# Variants of a minibinder against the adaptor ClpS

The starting design is a helical minibinder of 94 residues, modelled against the ATP-dependent Clp protease adaptor ClpS from Armatimonadota.

Target sequence: MPVDVPERVTERPLPTERVPGTGDGDHVVIVFNNDYNTYDEVIAILQAATGCSREEAEMETWEIDHLGRSLVHYGQREECERAAAIIRTIGIRVSVSEL

Starting design: MTKREILKEYLLELRAALIAGDNKEVDAVVKDMEKSRMKEVRDVAARYRNLVRFAEEKNPGDKKAARLTANRLALARVSRMIANAEKAEAKDAR

This is the structural model for those sequences.
Amino acid sequence: MPVDVPERVTERPLPTERVPGTGDGDHVVIVFNNDYNTYDEVIAILQAATGCSREEAEMETWEIDHLGRSLVHYGQREECERAAAIIRTIGIRVSVSEL
Amino acid sequence: MTKREILKEYLLELRAALIAGDNKEVDAVVKDMEKSRMKEVRDVAARYRNLVRFAEEKNPGDKKAARLTANRLALARVSRMIANAEKAEAKDAR
Repeated sequence: MPVDVPERVTERPLPTERVPGTGDGDHVVIVFNNDYNTYDEVIAILQAATGCSREEAEMETWEIDHLGRSLVHYGQREECERAAAIIRTIGIRVSVSEL
Repeated sequence: MTKREILKEYLLELRAALIAGDNKEVDAVVKDMEKSRMKEVRDVAARYRNLVRFAEEKNPGDKKAARLTANRLALARVSRMIANAEKAEAKDAR
């Protein structure tokens, strides 16, 4: 039986891998904590980028603050890249990766 | 089964328990997900546990209200994840 390996999360930007198109797995947007954005800045940008409710954005901001990161969007590559671009405008680190 | 299909199976079970309002079943499904060999499934379970903590901070001294809040938010999150998985399946089938 295989032995579990430690989990890790890539923090580098996704490179262009191959021909874009259908058949790729779902993508996720992960946002990382920092010491300079306020709760209100993060809440506002998450709502703008993903269209979630304020309560959902508050929850995700809490995760970023308390856990160091939050998965804030799960969807198609183009949607995740668009959301990530919006989130990055406040200077916070964001990754887009395949599931 | 693909990663997406495996994750979706668990998400469907969790959604059903949340819709039923059956906290014992929610806890049982979450416990099963914590034991999964698939990181993405374990992450959903961990996020549920953290959602309960978040809800407890928003509802201090009222664990019943906190659990209702957590389950409402969990249902919204899980439903969006299922919808996205189904959209991806439809796109792949084209």

All structures and effects are computed rather than measured, and each outcome reflects how a prediction rates the interface. Target residues are labelled as such, and all others belong to the binder.

The binder sits on ClpS through helices 3 and 4. On helix 3, L51 and F54 cover target M59, while R53, F54 and E57 surround target W62. On helix 4, M81 and N84 meet the strand carrying target Y74. K58, R72, R80 and K87 form salt bridges with target E58, E55, E56 and E79, respectively. Each mutant is made from, and compared with, the best design so far, called the template.

(1) The first mutant combines R47Q and A88M. R47, on helix 3, lies against target L71 and hydrogen-bonds to its backbone, while A88, on helix 4, grazes target D26. With these edits, the predicted complex seems far more tightly bound, and the mutant becomes the template. Q47 makes only light contact, M88 spreads over target D26, Y74, G75 and Q76, and R77 takes up a bond to the target L71 backbone. Either edit, or both, could account for the gain.

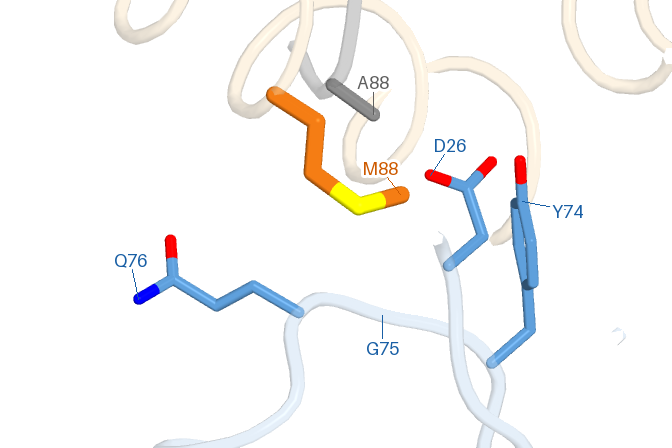
A88M beside target D26, Y74, G75 and Q76, with the old side chain gray, the new one orange and target residues blue. Throughout, dashed lines are the polar contacts of just the one model drawn; the text follows the consensus of the predictions, so the two can differ.

(2) R53M and R80K replace arginines that respectively rest on target W62 and pair with target E56. Adding these edits is predicted to make binding weaker. Both new residues keep those partners, but the binder moves, and on helix 1, K3 loses its bond to target L99 and R4 leaves target D26. Preserving local contacts apparently does not ensure the same overall fit.

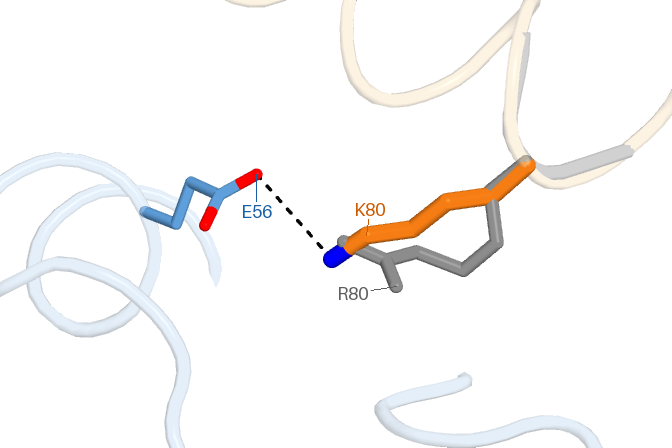
R80K beside target E56, with the old binder laid onto the new pose.

(3) R80L alone changes the helix 4 arginine that pairs with target E56. After this edit, the modelled binder holds the target far more loosely than the template does. L80 finds no stable partner, the binder repositions, and L7 and N50 part from target Y74 and E63, respectively. Leucine cannot replace the salt bridge, which probably helps to anchor helix 4.

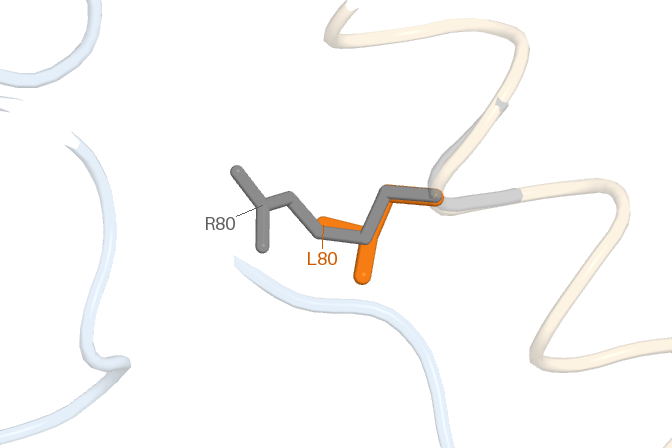
R80L, with the old binder laid onto the new pose and no target residue near enough to draw.

(4) N84H and M88L both lie on helix 4. N84 touches target Y74 and hydrogen-bonds to its backbone, and M88 covers the adjoining patch. In this model, the edits appear to leave the binder much worse at binding. H84 still touches target Y74 but lacks the hydrogen bond, L88 only brushes target D26, and helix 1 loses contacts as the binder shifts. The asparagine amide may suit the strand backbone better than a histidine ring, although the edits are not separated.

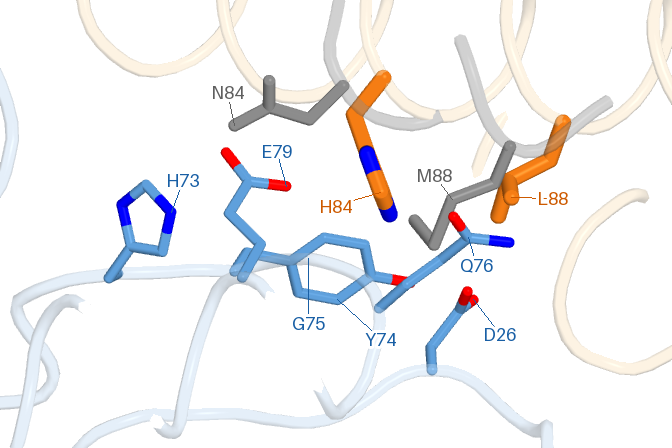
N84H and M88L among target D26, H73, Y74, G75, Q76 and E79.

(5) K39P alters a residue at the start of helix 3 that has no persistent target contact. With this edit present, the binder's hold is expected to loosen. P39 has no lasting partner either, so contacts do not explain the result. Proline may constrain the backbone unfavorably, or the lost positive charge may matter near an acidic target.

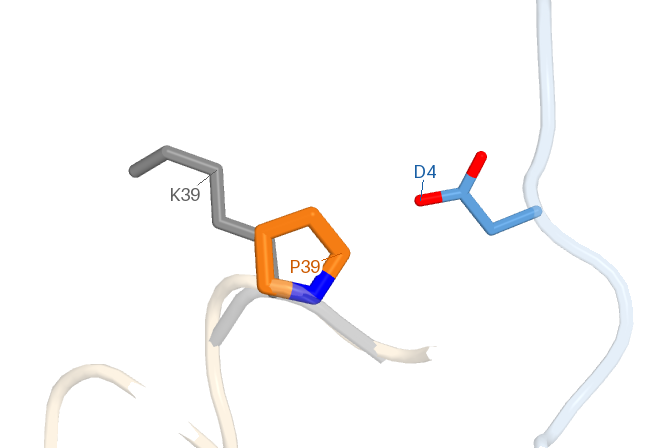
K39P and target D4, with the old binder superposed on the new pose.

(6) L73M and K87Y change helix 4, where L73 leans on target E55 and K87 pairs with target E79. When they are introduced, the complex is predicted to be about as tight, and the template stays. M73 keeps the same partner, Y87 skims target Q76, and Q47 gains hydrogen bonds to target E63 and L71. The K87 salt bridge seems dispensable, unless these gains offset its loss.

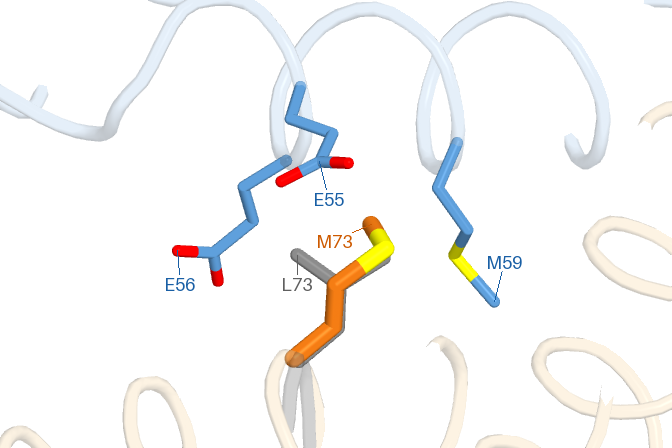
L73M beside target E55, E56 and M59, with the old binder superposed on the new pose.

(7) R72K and M88L replace the helix 4 arginine paired with target E55 and the methionine over target D26, Y74, G75 and Q76. With these edits, the modelled complex seems more loosely bound. L88 covers the same patch, whereas K72 has no steady partner. The shorter reach of lysine is a plausible cause, though a cost from M88L is not excluded.

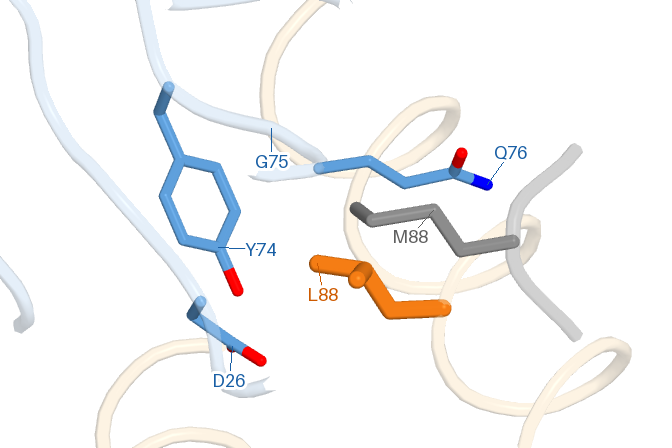
M88L beside target D26, Y74, G75 and Q76.

(8) R77K changes a helix 4 arginine that bridges to target E60 and E63 and bonds to the target L71 backbone. Adding this edit is predicted to make binding tighter, and it is carried into the template. K77 keeps the bridge to target E60 and lies along target E56, while Q47 now hydrogen-bonds to target E63 and the target L71 backbone. The smaller cation may leave room for glutamine while still complementing the acidic surface.

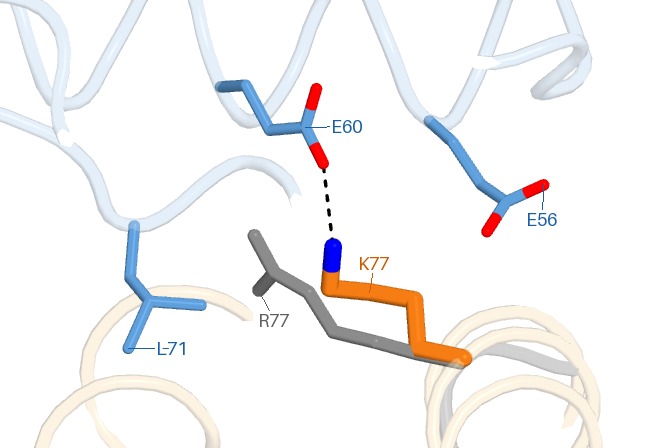
R77K among target E56, E60 and L71, with the old binder laid onto the new pose.

(9) K3F and K77N replace two lysines. K3, on helix 1, touches target L99 and bonds to its backbone, and K77 contacts target E56 and E60. After these edits, the binder is predicted to hold on far more loosely than the template. In an altered pose, F3 rests against target R18 and L99 without the hydrogen bond, and N77 scarcely reaches target E56. Losing the bridge to target E60 probably matters, but K3F may share the responsibility.

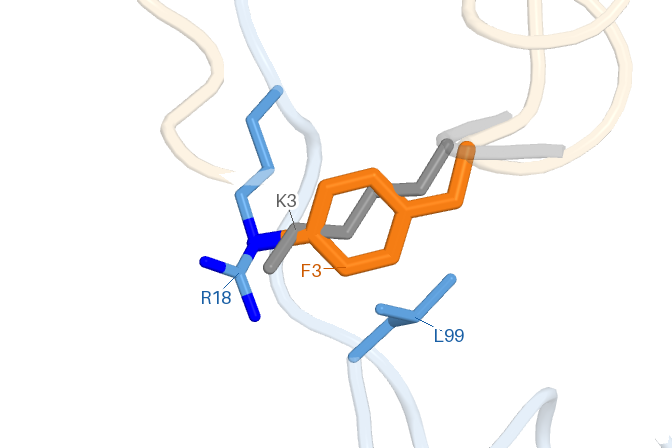
K3F beside target R18 and L99, with the old binder laid onto the new pose.

(10) L51F and M88L change the helix 3 leucine on target M59 and the helix 4 methionine on the patch around target G75. In this model, they appear to leave the binder no better or worse at binding, and neither is kept. F51 stays on target M59, L88 retains the patch apart from target Y74, and Q47 gains a bond to target S70. Both positions seem to tolerate another hydrophobic shape, although opposing effects could cancel.

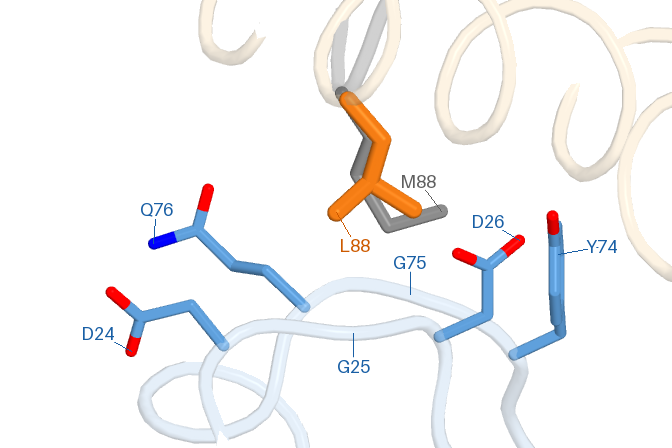
M88L among target D24, G25, D26, Y74, G75 and Q76.

(11) R80K is paired with M88L. R80 touches target C52 and bridges to target E56, while M88 covers target D26, Y74, G75 and Q76. With both edits present, the binder's hold is expected to loosen greatly. K80 keeps the bridge but not the contact with target C52, L88 meets target G25, D26 and Q76, and K3, R4 and L7 all lose contacts. Together with mutants 2 and 3, this suggests that position 80 benefits from arginine's shape as well as its charge.

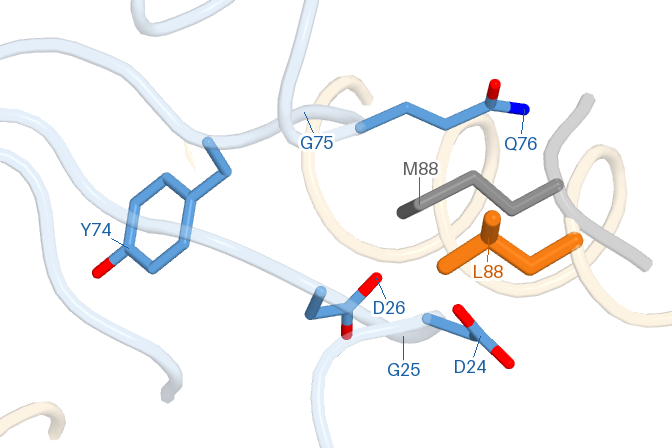
M88L with target D24, G25, D26, Y74, G75 and Q76.

(12) L51M changes the leucine on target M59, and M88A returns the residue over the target G75 patch to alanine. When they are introduced, the computed complex is tighter, and this mutant becomes the template. M51 remains on target M59, and A88 touches only target Q76. Q47 adds contacts with target M59 and S70, and K58 gains a bridge to target E55, while K87 loses its bridge. Flexible methionine may fit better at position 51. Bulk at position 88 appears unnecessary, hinting that R47Q mattered in mutant 1.

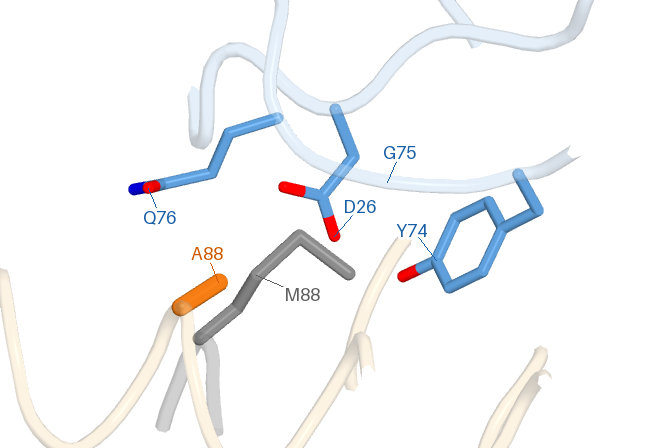
M88A beside target D26, Y74, G75 and Q76.

(13) M1D changes the N-terminal residue, which has no regular target partner. With this edit, the predicted complex seems about as tightly bound, so the template is unchanged. D1 only brushes target R18, probably too peripheral an encounter for the opposite charges to help.

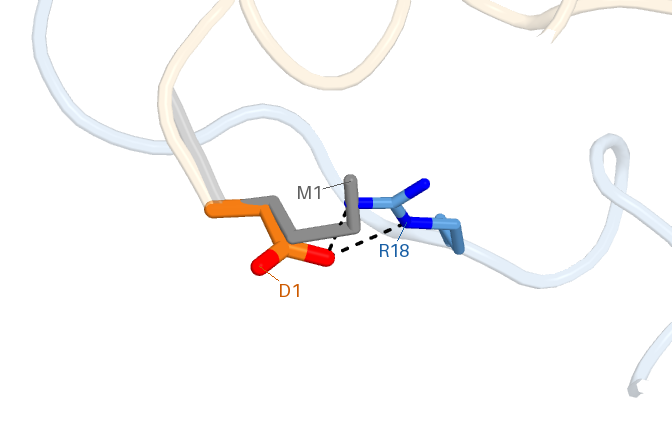
M1D near target R18, with the old binder superposed on the new pose.

(14) L7S on helix 1 and A85R on helix 4 replace residues that both press against target Y74. Adding these edits is predicted to make binding much weaker. R85 forms a salt bridge with target D26, but positions 7, 84 and 85 no longer nestle against the tyrosine. The new charge pair apparently cannot make up for the lost nonpolar enclosure.

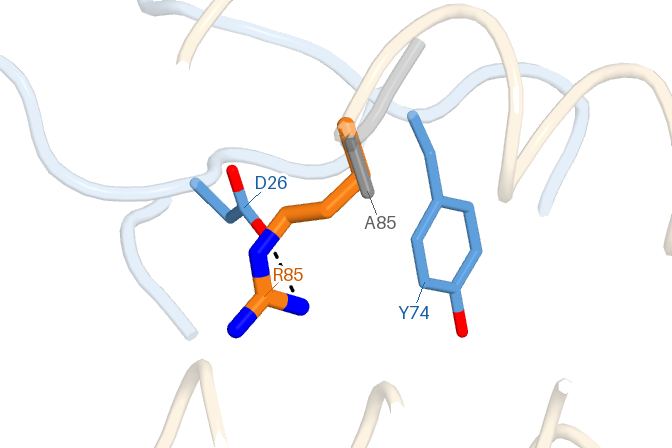
A85R beside target D26 and Y74.

(15) M81G changes another helix 4 residue that lies against target Y74. After this edit, the modelled binder holds the target far more loosely than the template does. G81 hardly reaches the tyrosine, and although V44 now contacts it, R4, M38 and K58 lose interactions elsewhere. Glycine probably leaves a hydrophobic gap and may also destabilize the helix.

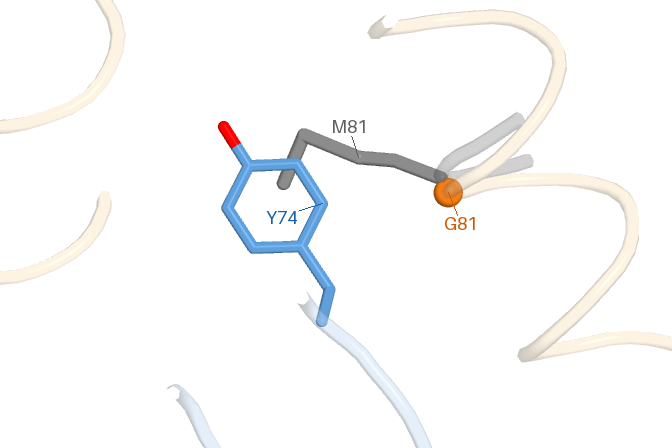
M81G beside target Y74.

(16) R4E reverses the charge of the helix 1 residue that bridges to target D26. In this model, it appears to leave the binder no better or worse at binding, and it is not kept. E4 sits near the like charge of target D26 but bonds to its backbone and touches target L99. These contacts may compensate, or the original bridge may contribute little.

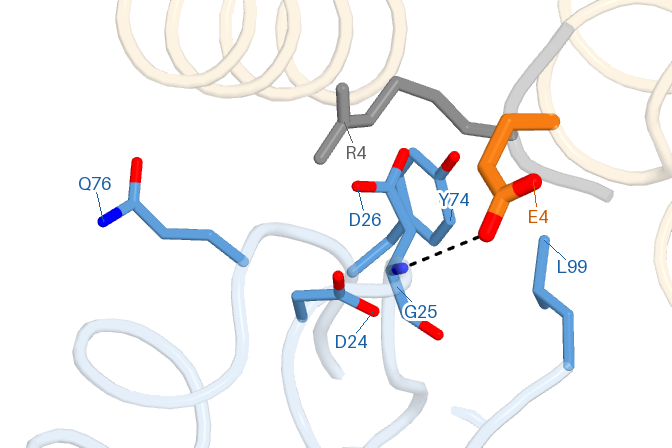
R4E among target D24, G25, D26, Y74, Q76 and L99.

(17) Q47K is combined with R72K. Q47 touches target M59 and hydrogen-bonds to target E63, S70 and L71, while R72 pairs with target E55. With both edits present, the binder's hold is expected to loosen. The binder settles differently, with K47 bridging to target E63 and keeping the other bonds, but K77 loses its bond to the target L71 backbone. K72 again lacks a stable partner, as in mutant 7, so the loss cannot be assigned to Q47K alone.

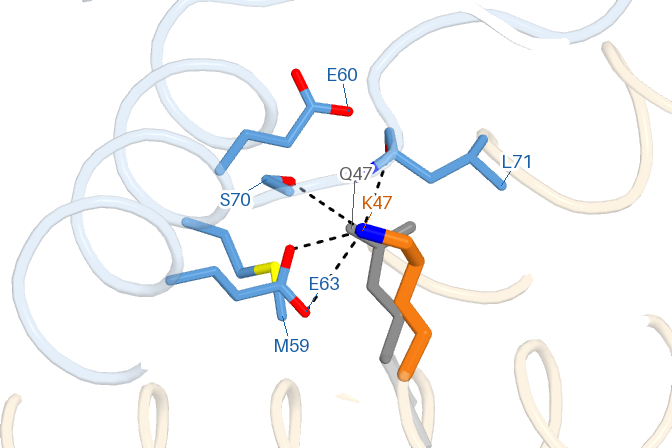
Q47K among target M59, E60, E63, S70 and L71.

(18) M1S and M38L change two loop methionines. M1 has no lasting target contact, and M38 rests on target L99. When they are introduced, the predicted complex is essentially no different in strength, and the template stays. Neither new residue engages the target steadily, which suggests that the M38 contact is minor.

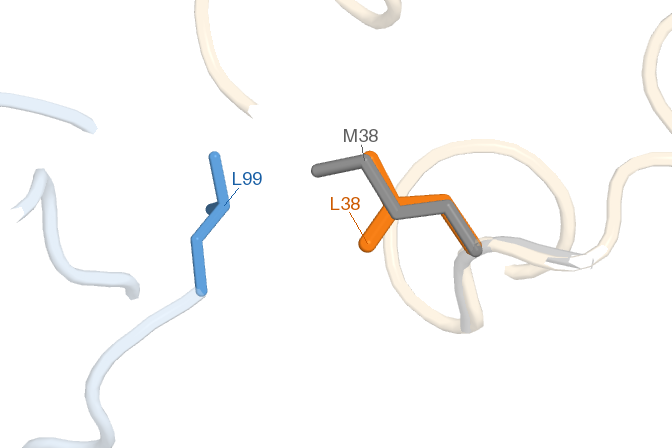
M38L near target L99.

The best design overall is mutant 12. It differs from the start by R47Q, L51M and R77K, is predicted to bind far better, and has a confidently modelled interface.

Final design: MTKREILKEYLLELRAALIAGDNKEVDAVVKDMEKSRMKEVRDVAAQYRNMVRFAEEKNPGDKKAARLTANRLALAKVSRMIANAEKAEAKDAR

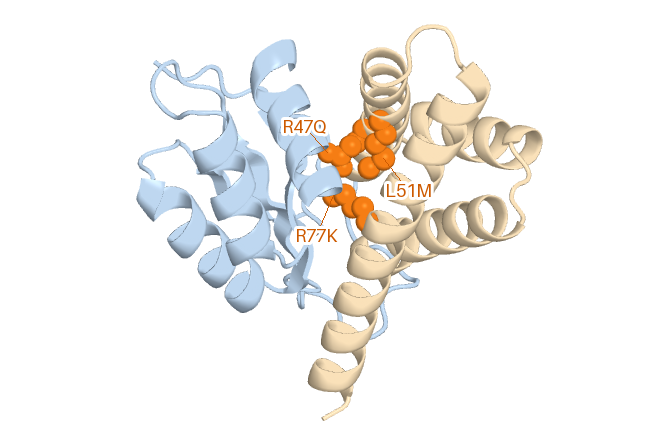
The whole final complex, with the target pale blue, the binder pale orange and side chains that differ from the start as orange spheres.

The predictions favor a binder that encloses target Y74 and meets the acidic target helix with well-placed cations. Around the tyrosine, they favor hydrophobic L7 and M81, a small A85, and N84 bonded to the backbone, although only M81 is tested alone. Along the helix, they favor arginine at position 80 for target E56, lysine at 77 for target E60, and probably arginine at 72 for target E55. Glutamine at 47 links target E63, S70 and L71, and a hydrophobic residue at 51, methionine in the best design, covers target M59. F54 and E57 remain against target W62 but are never varied.

Positions 1, 4, 38, 73, 87 and 88 appear more tolerant. The predictions argue against stripping side chains from around target Y74, removing the charge at 80 or probably at 77, placing proline at 39, and treating lysine and arginine as interchangeable.